# Side-chain edits to a minibinder against a bacterial helix-turn-helix regulator

The binder covers a mostly helical surface of a bacterial helix-turn-helix transcriptional regulator, spanning the target's N-terminal helices, the short loop between them and a helix later in the chain. The binder has 64 residues and forms two helices. All structures and outcomes here are computed, and none has been tested experimentally.

Target sequence: MDFILRMLMGPWTTYILYNLKTHGPQRFGELRRRVSGISAKMLTERLRTLEGASLVRRHYEATIPPKVTYSLTQRGHELDGVLANLAEIGARWEAEDAAQRSQRTADLKAAD

Starting binder sequence: MSRRERREEVMRMFNENQERAWERFEELLREGGSEESEEEERELLLELLKNAVRQWEFMRKELQ

Predicted starting complex, target first:
């Protein structure tokens, strides 16, 4: 359990996963261009870690030239809904807290 | 600055912040074993998770 949470918190991880979810299988260069700002070293390290966690699949085709693509596994797709729900809840709570602060400020102004 | 350029700048800032917090978190893991370092470790863990979720929310909102 703690393993998956630590995996999601790694730098660039959610950006990489989002791109694989959205654009499907991609070669290293395509993915690096879409994950704007990532270094090649960082992308290599993140992909290795995600592959080790079975969130990303590395697919090798022995064509000429050889073709390597990265794609999101079924495990990787399962996280999409979880992250979306957490983000939605967090946004709602933040809006509620902000609205309460604004109402308190308006109440104080009206008392003047 | 274009909408695309603003989005990319925000994503870069999210991940640069995440890199800094991650480096500190990893340092604590290597040096850990005290109650104080475990508490700081937990605080950084929560910060890292919060930032990752905020990043996901941003991407979903801006990319639909």
């Amino acid at each position: 359990m703690d393993f998956i949470l630590r995996m999601l918190m790694g730098p660039w991880t959610t950006y990489i996963l989002y791109n694989l979810k959205t654009h499907g299988p991609q070669r290293f260069g395509e993915l690096r261009r879409r994950v704007s700002g990532i270094s090649a070293k960082m992308l290599t390290e993140r992909l290795r870690t995600l592959e080790g966690a079975s969130l990303v699949r590395r697919h090798y085709e022995a064509t000429i030239p050889p073709k390597v693509t990265y794609s999101l596994t079924q495990r990787g797709h399962e996280l999409d809904g979880v992250l979306a729900n957490l983000a939605e809840i967090g946004a709602r709570w933040e809006a509620e807290d902000a609205a309460q602060r604004s109402q308190r400020t308006a109440d104080l102004k009206a008392a003047d | 600055m274009s909408r695309r350029e603003r989005r990319e700048e925000v994503m870069r800032m999210f991940n640069e912040n995440q890199e800094r917090a991650w480096e500190r978190f990893e340092e604590l893991l290597r040096e850990g074993g005290s109650e104080e370092s475990e508490e700081e470790e937990r605080e950084l863990l929560l910060e890292l998770l919060k930032n990752a979720v905020r990043q996901w929310e941003f991407m979903r909102k801006e990319l639909q």

Each candidate carries one edit and is compared with the template, the best design up to that point.

## Asn15 to Gln

Relative to the template, Asn15 to Gln makes the predicted interaction neither stronger nor weaker. Either amide, projecting from the first helix, packs on target Trp12 and hydrogen-bonds to its backbone. Elsewhere, binder Gln55 gains packing on target Thr14, while binder Glu19, Leu45 and Arg54 lose contacts. The template stays.

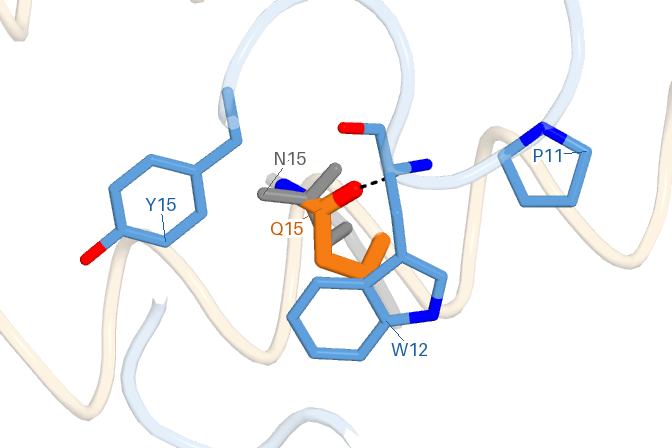
Asn15 to Gln near target Pro11, Trp12 and Tyr15, with the old side chain gray, the new one orange and target residues blue. Here and below, any dashes link polar atoms that lie close in one sampled model; the discussion ignores those that don't recur across predictions.

## Leu45 to Arg

For Leu45 to Arg, the computed verdict is a gain. Leucine, on the second helix, packs on target Met9. Arginine keeps that packing and adds a salt bridge to target Asp2, plausibly because its long stem can cover the methionine while its charged tip reaches the acid. Binder Phe25 and Leu49 also gain packing on target Met9 and Leu5, respectively, although binder Arg54 loses its salt bridge to target Glu94. This candidate becomes the template.

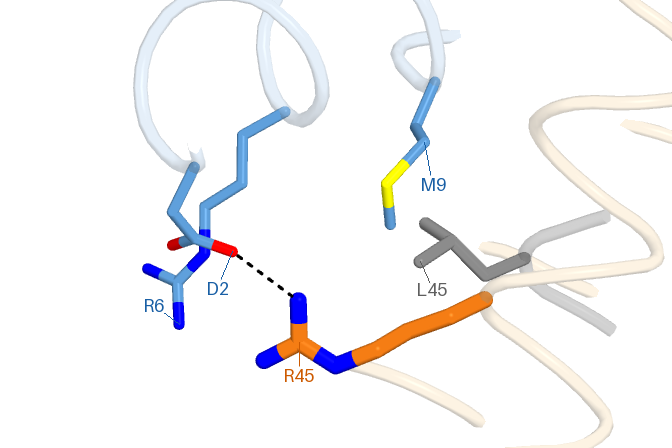
Leu45 to Arg beside target Asp2, Arg6 and Met9.

## Arg60 to Val

The Arg60 to Val candidate is expected to bind about as tightly as the template. Late in the second helix, arginine only grazes target Tyr18 and Ala87, and valine grazes just the tyrosine. There appears to be little to lose, and the edit is not kept.

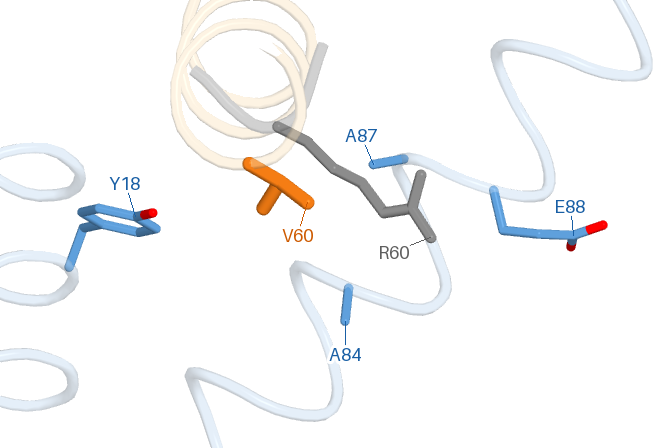
Arg60 to Val with target Tyr18, Ala84, Ala87 and Glu88.

## Gln55 to Phe

Gln55 to Phe is predicted to be far worse. Glutamine, on the second helix, lightly brushes target Thr14 and Tyr15, whereas phenylalanine packs on Tyr15. The contacts alone do not explain the loss, though a nonpolar ring may be a poor neighbor for the threonine hydroxyl. Gln55 stays.

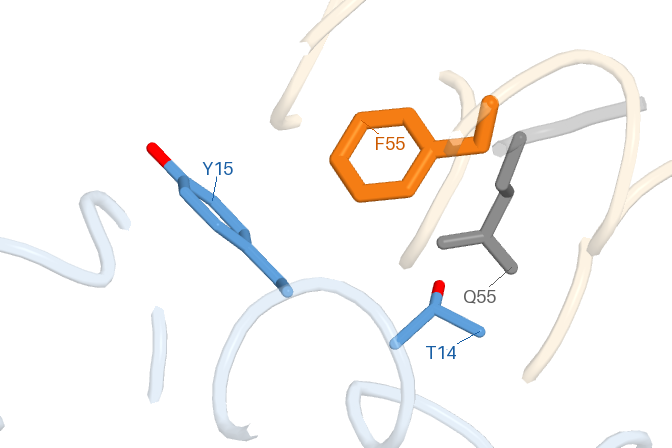
Gln55 to Phe next to target Thr14 and Tyr15.

## Leu49 to Gln

With Leu49 to Gln, modelled binding worsens. Leucine packs from the second helix on target Leu5 and Met9. Glutamine keeps only Met9, and binder Trp56 loses its packing on target Ala84. A polar amide probably suits this hydrophobic patch less well, and leucine is retained.

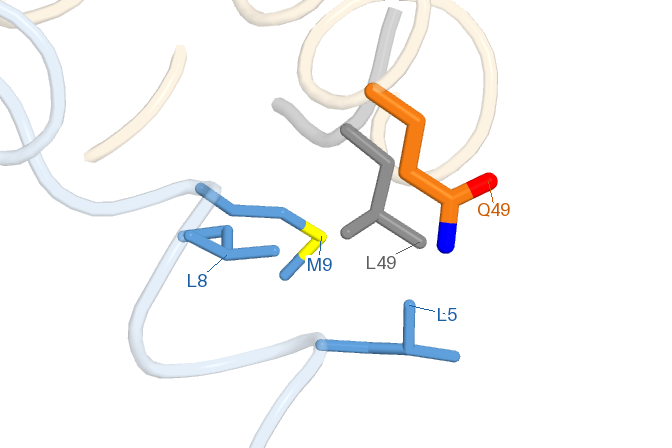
Leu49 to Gln facing target Leu5, Leu8 and Met9.

## Met11 to Lys

Met11 to Lys leaves predicted affinity greatly diminished. Methionine, in the first helix, packs on target Tyr15. With lysine the complex cannot be modelled reliably, so no new contacts can be described. Placing a charge in this packed position may be costly, and the edit is dropped.

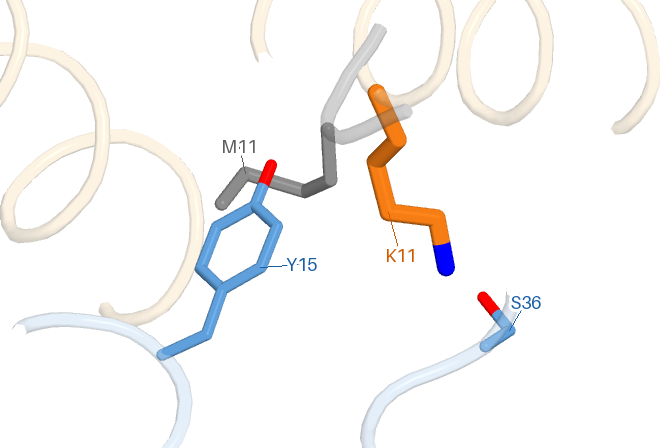
Met11 to Lys near target Tyr15 and Ser36.

## Leu48 to Tyr

Leu48 to Tyr makes the predicted interaction much weaker than the template's. Leucine, on the second helix, is among the side chains surrounding target Met9. The tyrosine candidate has no dependable placement on the target, perhaps because its larger, hydroxyl-bearing ring does not fit this cluster. Leu48 stays.

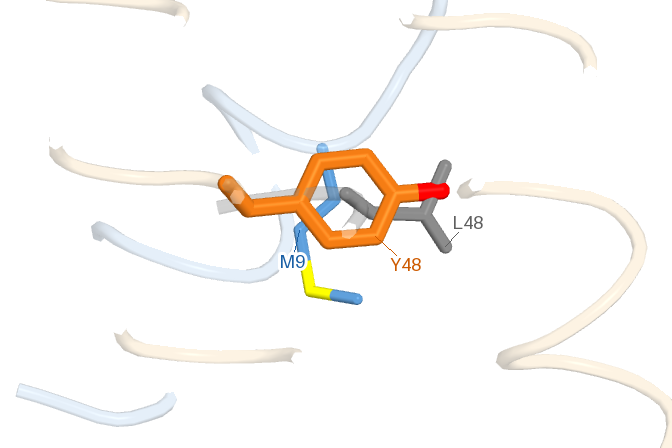
Leu48 to Tyr beside target Met9.

## Glu8 to Gln

The computed verdict on Glu8 to Gln is neutral. Both side chains pack from the first helix on Ser36, in a target loop. They are similar in shape, which suggests that the negative charge matters little here. The template is unchanged.

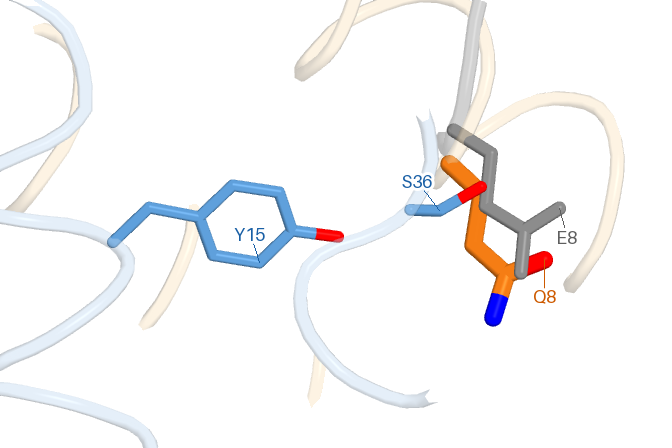
Glu8 to Gln with target Tyr15 and Ser36.

## Lys61 to Asn

The Lys61 to Asn candidate may well match the template in predicted affinity. Neither side chain, near the end of the second helix, makes a persistent contact with the target. The edit is not carried forward.

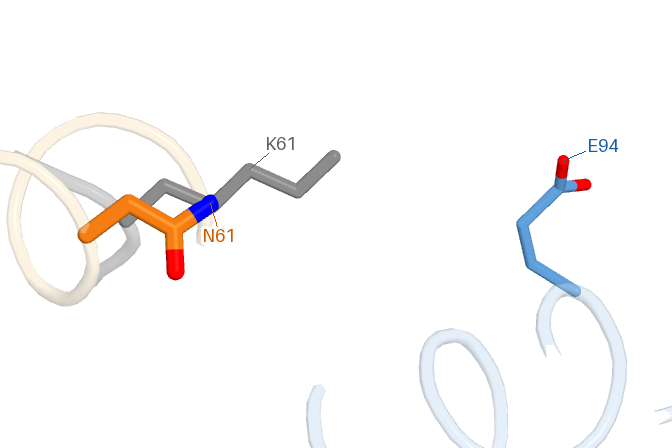
Lys61 to Asn in the vicinity of target Glu94.

## Met59 to Ser

Met59 to Ser comes out far worse in the prediction. Methionine packs from the second helix on target Thr14, Tyr15 and Tyr18, while serine touches only the tyrosines. Binder Ala52 gains a backbone hydrogen bond to target Thr14, and binder Gln55 and Arg60 gain packing on the tyrosines, but binder Glu19 loses packing on target Trp12. These shifts seem unable to replace a long hydrophobic side chain, and Met59 stays.

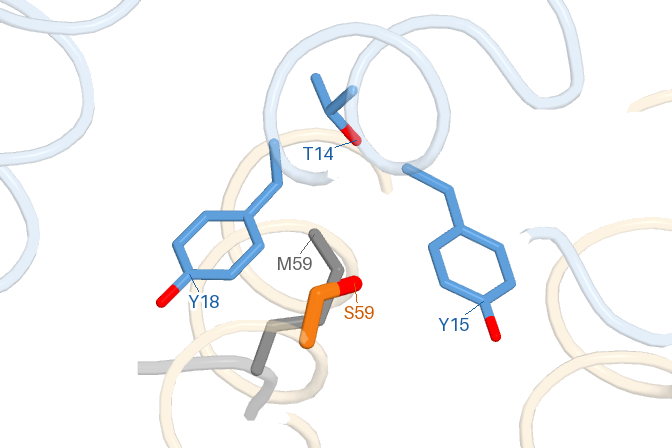
Met59 to Ser against target Thr14, Tyr15 and Tyr18.

## Trp22 to Ile

Modelled binding deteriorates sharply with Trp22 to Ile. Tryptophan, in the first helix, lies across target Met9, Gly10 and Pro11, where a helix gives way to a loop. Isoleucine yields no trustworthy model of the complex. A short, branched side chain probably cannot cover this stretch as a flat ring does, and the edit is discarded.

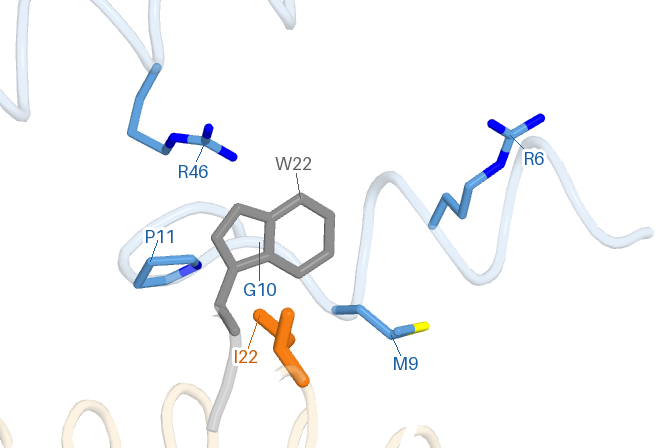
Trp22 to Ile with target Arg6, Met9, Gly10, Pro11 and Arg46.

## Asn15 to Val

Asn15 to Val leaves predicted affinity far below the template's. Asparagine packs on target Trp12 and bonds to its backbone, whereas the valine candidate's binding arrangement is unresolved. Since glutamine is tolerated, the likely requirement is a side-chain hydrogen bond, which valine cannot make. Asn15 stays.

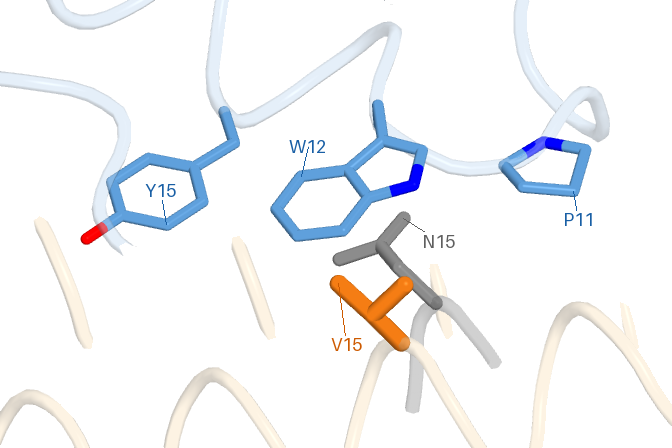
Asn15 to Val near target Pro11, Trp12 and Tyr15.

## Trp56 to Tyr

Relative to the template, Trp56 to Tyr strengthens the predicted interaction. Tryptophan, on the second helix, packs on target Tyr18, Leu83, Ala84 and Ala87 and hydrogen-bonds to target Asp80. Tyrosine gives up Ala87, keeps the rest and also packs on Asp80. Binder Gln55 now hydrogen-bonds to target Thr14, so the smaller ring may let the helix seat better. This candidate becomes the template.

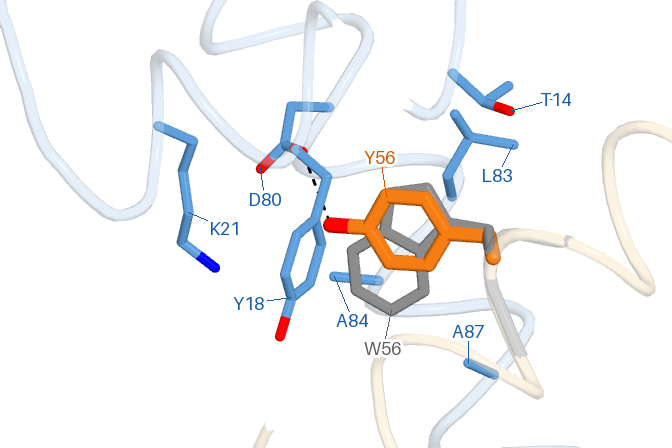
Trp56 to Tyr among target Thr14, Tyr18, Lys21, Asp80, Leu83, Ala84 and Ala87.

## Gln55 to Ile

For Gln55 to Ile, the computed verdict is a large loss. Glutamine's hydrogen bond to target Thr14 gives way to slight contact with Thr14 and Tyr15. Binder Ala52 gains a backbone hydrogen bond to that threonine, and binder Tyr56 packs on it and bonds to the backbone of target Asp80, without offsetting the loss. Together with the phenylalanine result, this suggests a preference for a polar side chain. Gln55 stays.

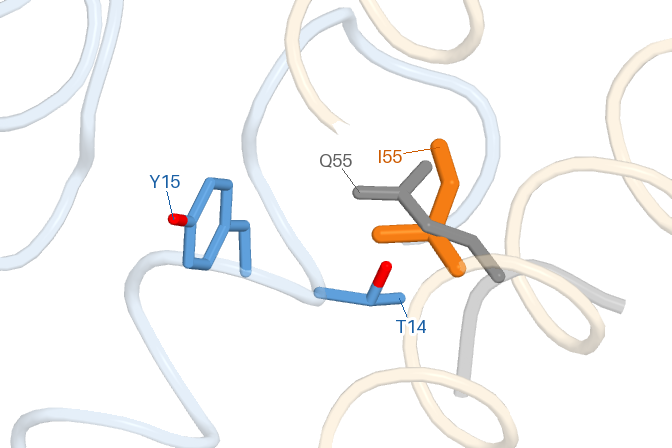
Gln55 to Ile next to target Thr14 and Tyr15.

## Trp22 to Phe

The Trp22 to Phe candidate is expected to bind about as tightly as the template. Phenylalanine preserves the packing on target Met9, Gly10 and Pro11. Given the isoleucine result, an aromatic face seems to matter more than the indole itself. The template keeps tryptophan.

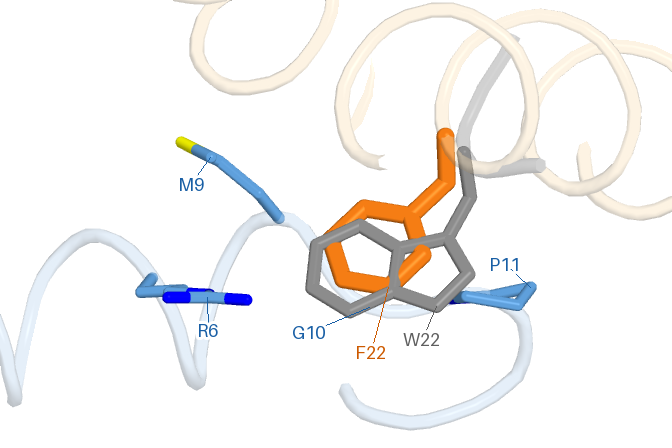
Trp22 to Phe over target Arg6, Met9, Gly10 and Pro11.

## Leu46 to Ala

Leu46 to Ala makes no appreciable difference to the prediction. Although its second-helix neighbor Arg45 is at the interface, position 46 has no lasting target contact with either side chain. The edit is not kept.

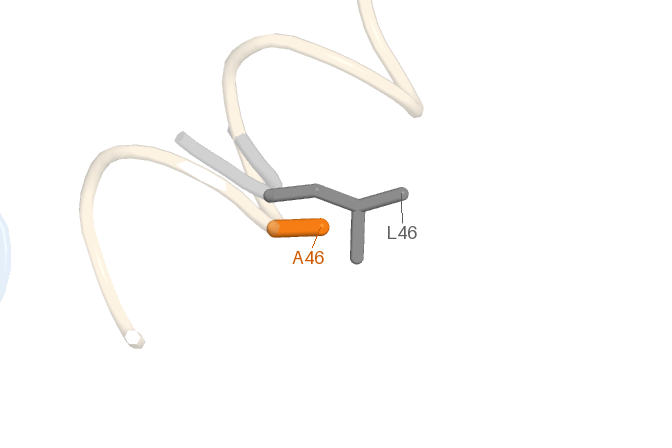
Leu46 to Ala, with no target residue close enough to be drawn.

## Leu63 to Phe

With Leu63 to Phe, modelled binding improves. Leucine, in the binder's C-terminal loop, packs on target Tyr18. Phenylalanine packs on both Tyr15 and Tyr18, probably because its broader ring can span the neighboring tyrosines. This candidate becomes the template.

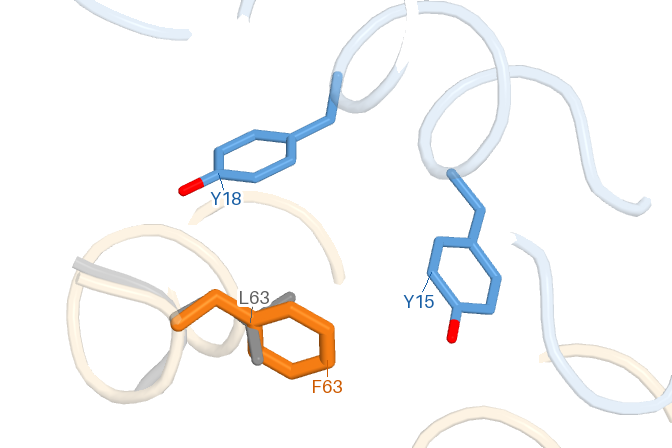
Leu63 to Phe against target Tyr15 and Tyr18.

## The resulting design

The best design carries Leu45 to Arg, Trp56 to Tyr and Leu63 to Phe. It is predicted to bind far better than the starting binder, and its interface is modelled with confidence.

Final binder sequence: MSRRERREEVMRMFNENQERAWERFEELLREGGSEESEEEERELRLELLKNAVRQYEFMRKEFQ

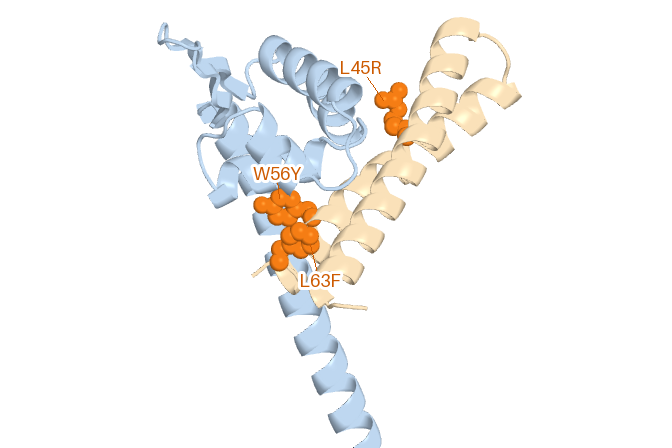
The final complex, with the target pale blue, the binder pale orange and side chains that differ from the start shown as orange spheres.

## What the target wants from a binder

Around target Met9, the predictions favor leucine at binder positions 48 and 49, and an aromatic ring, tryptophan or phenylalanine, at 22. At the edge of this patch, arginine at 45 combines packing with a salt bridge to target Asp2.

Against target Tyr15 and Tyr18, they favor hydrophobic cover from binder Met11, Met59 and Phe63. Hydrogen-bonding side chains are preferred at binder position 15 (asparagine or glutamine, for the target Trp12 backbone), 55 (glutamine, for target Thr14) and 56 (tyrosine, for target Asp80). Binder positions 8, 46, 60 and 61 tolerate the single replacement tried at each.

The predictions argue against charged or polar replacements at binder positions 11, 49 and 59, a bulky ring at 48, loss of the ring at 22, and nonpolar side chains at 15 and 55.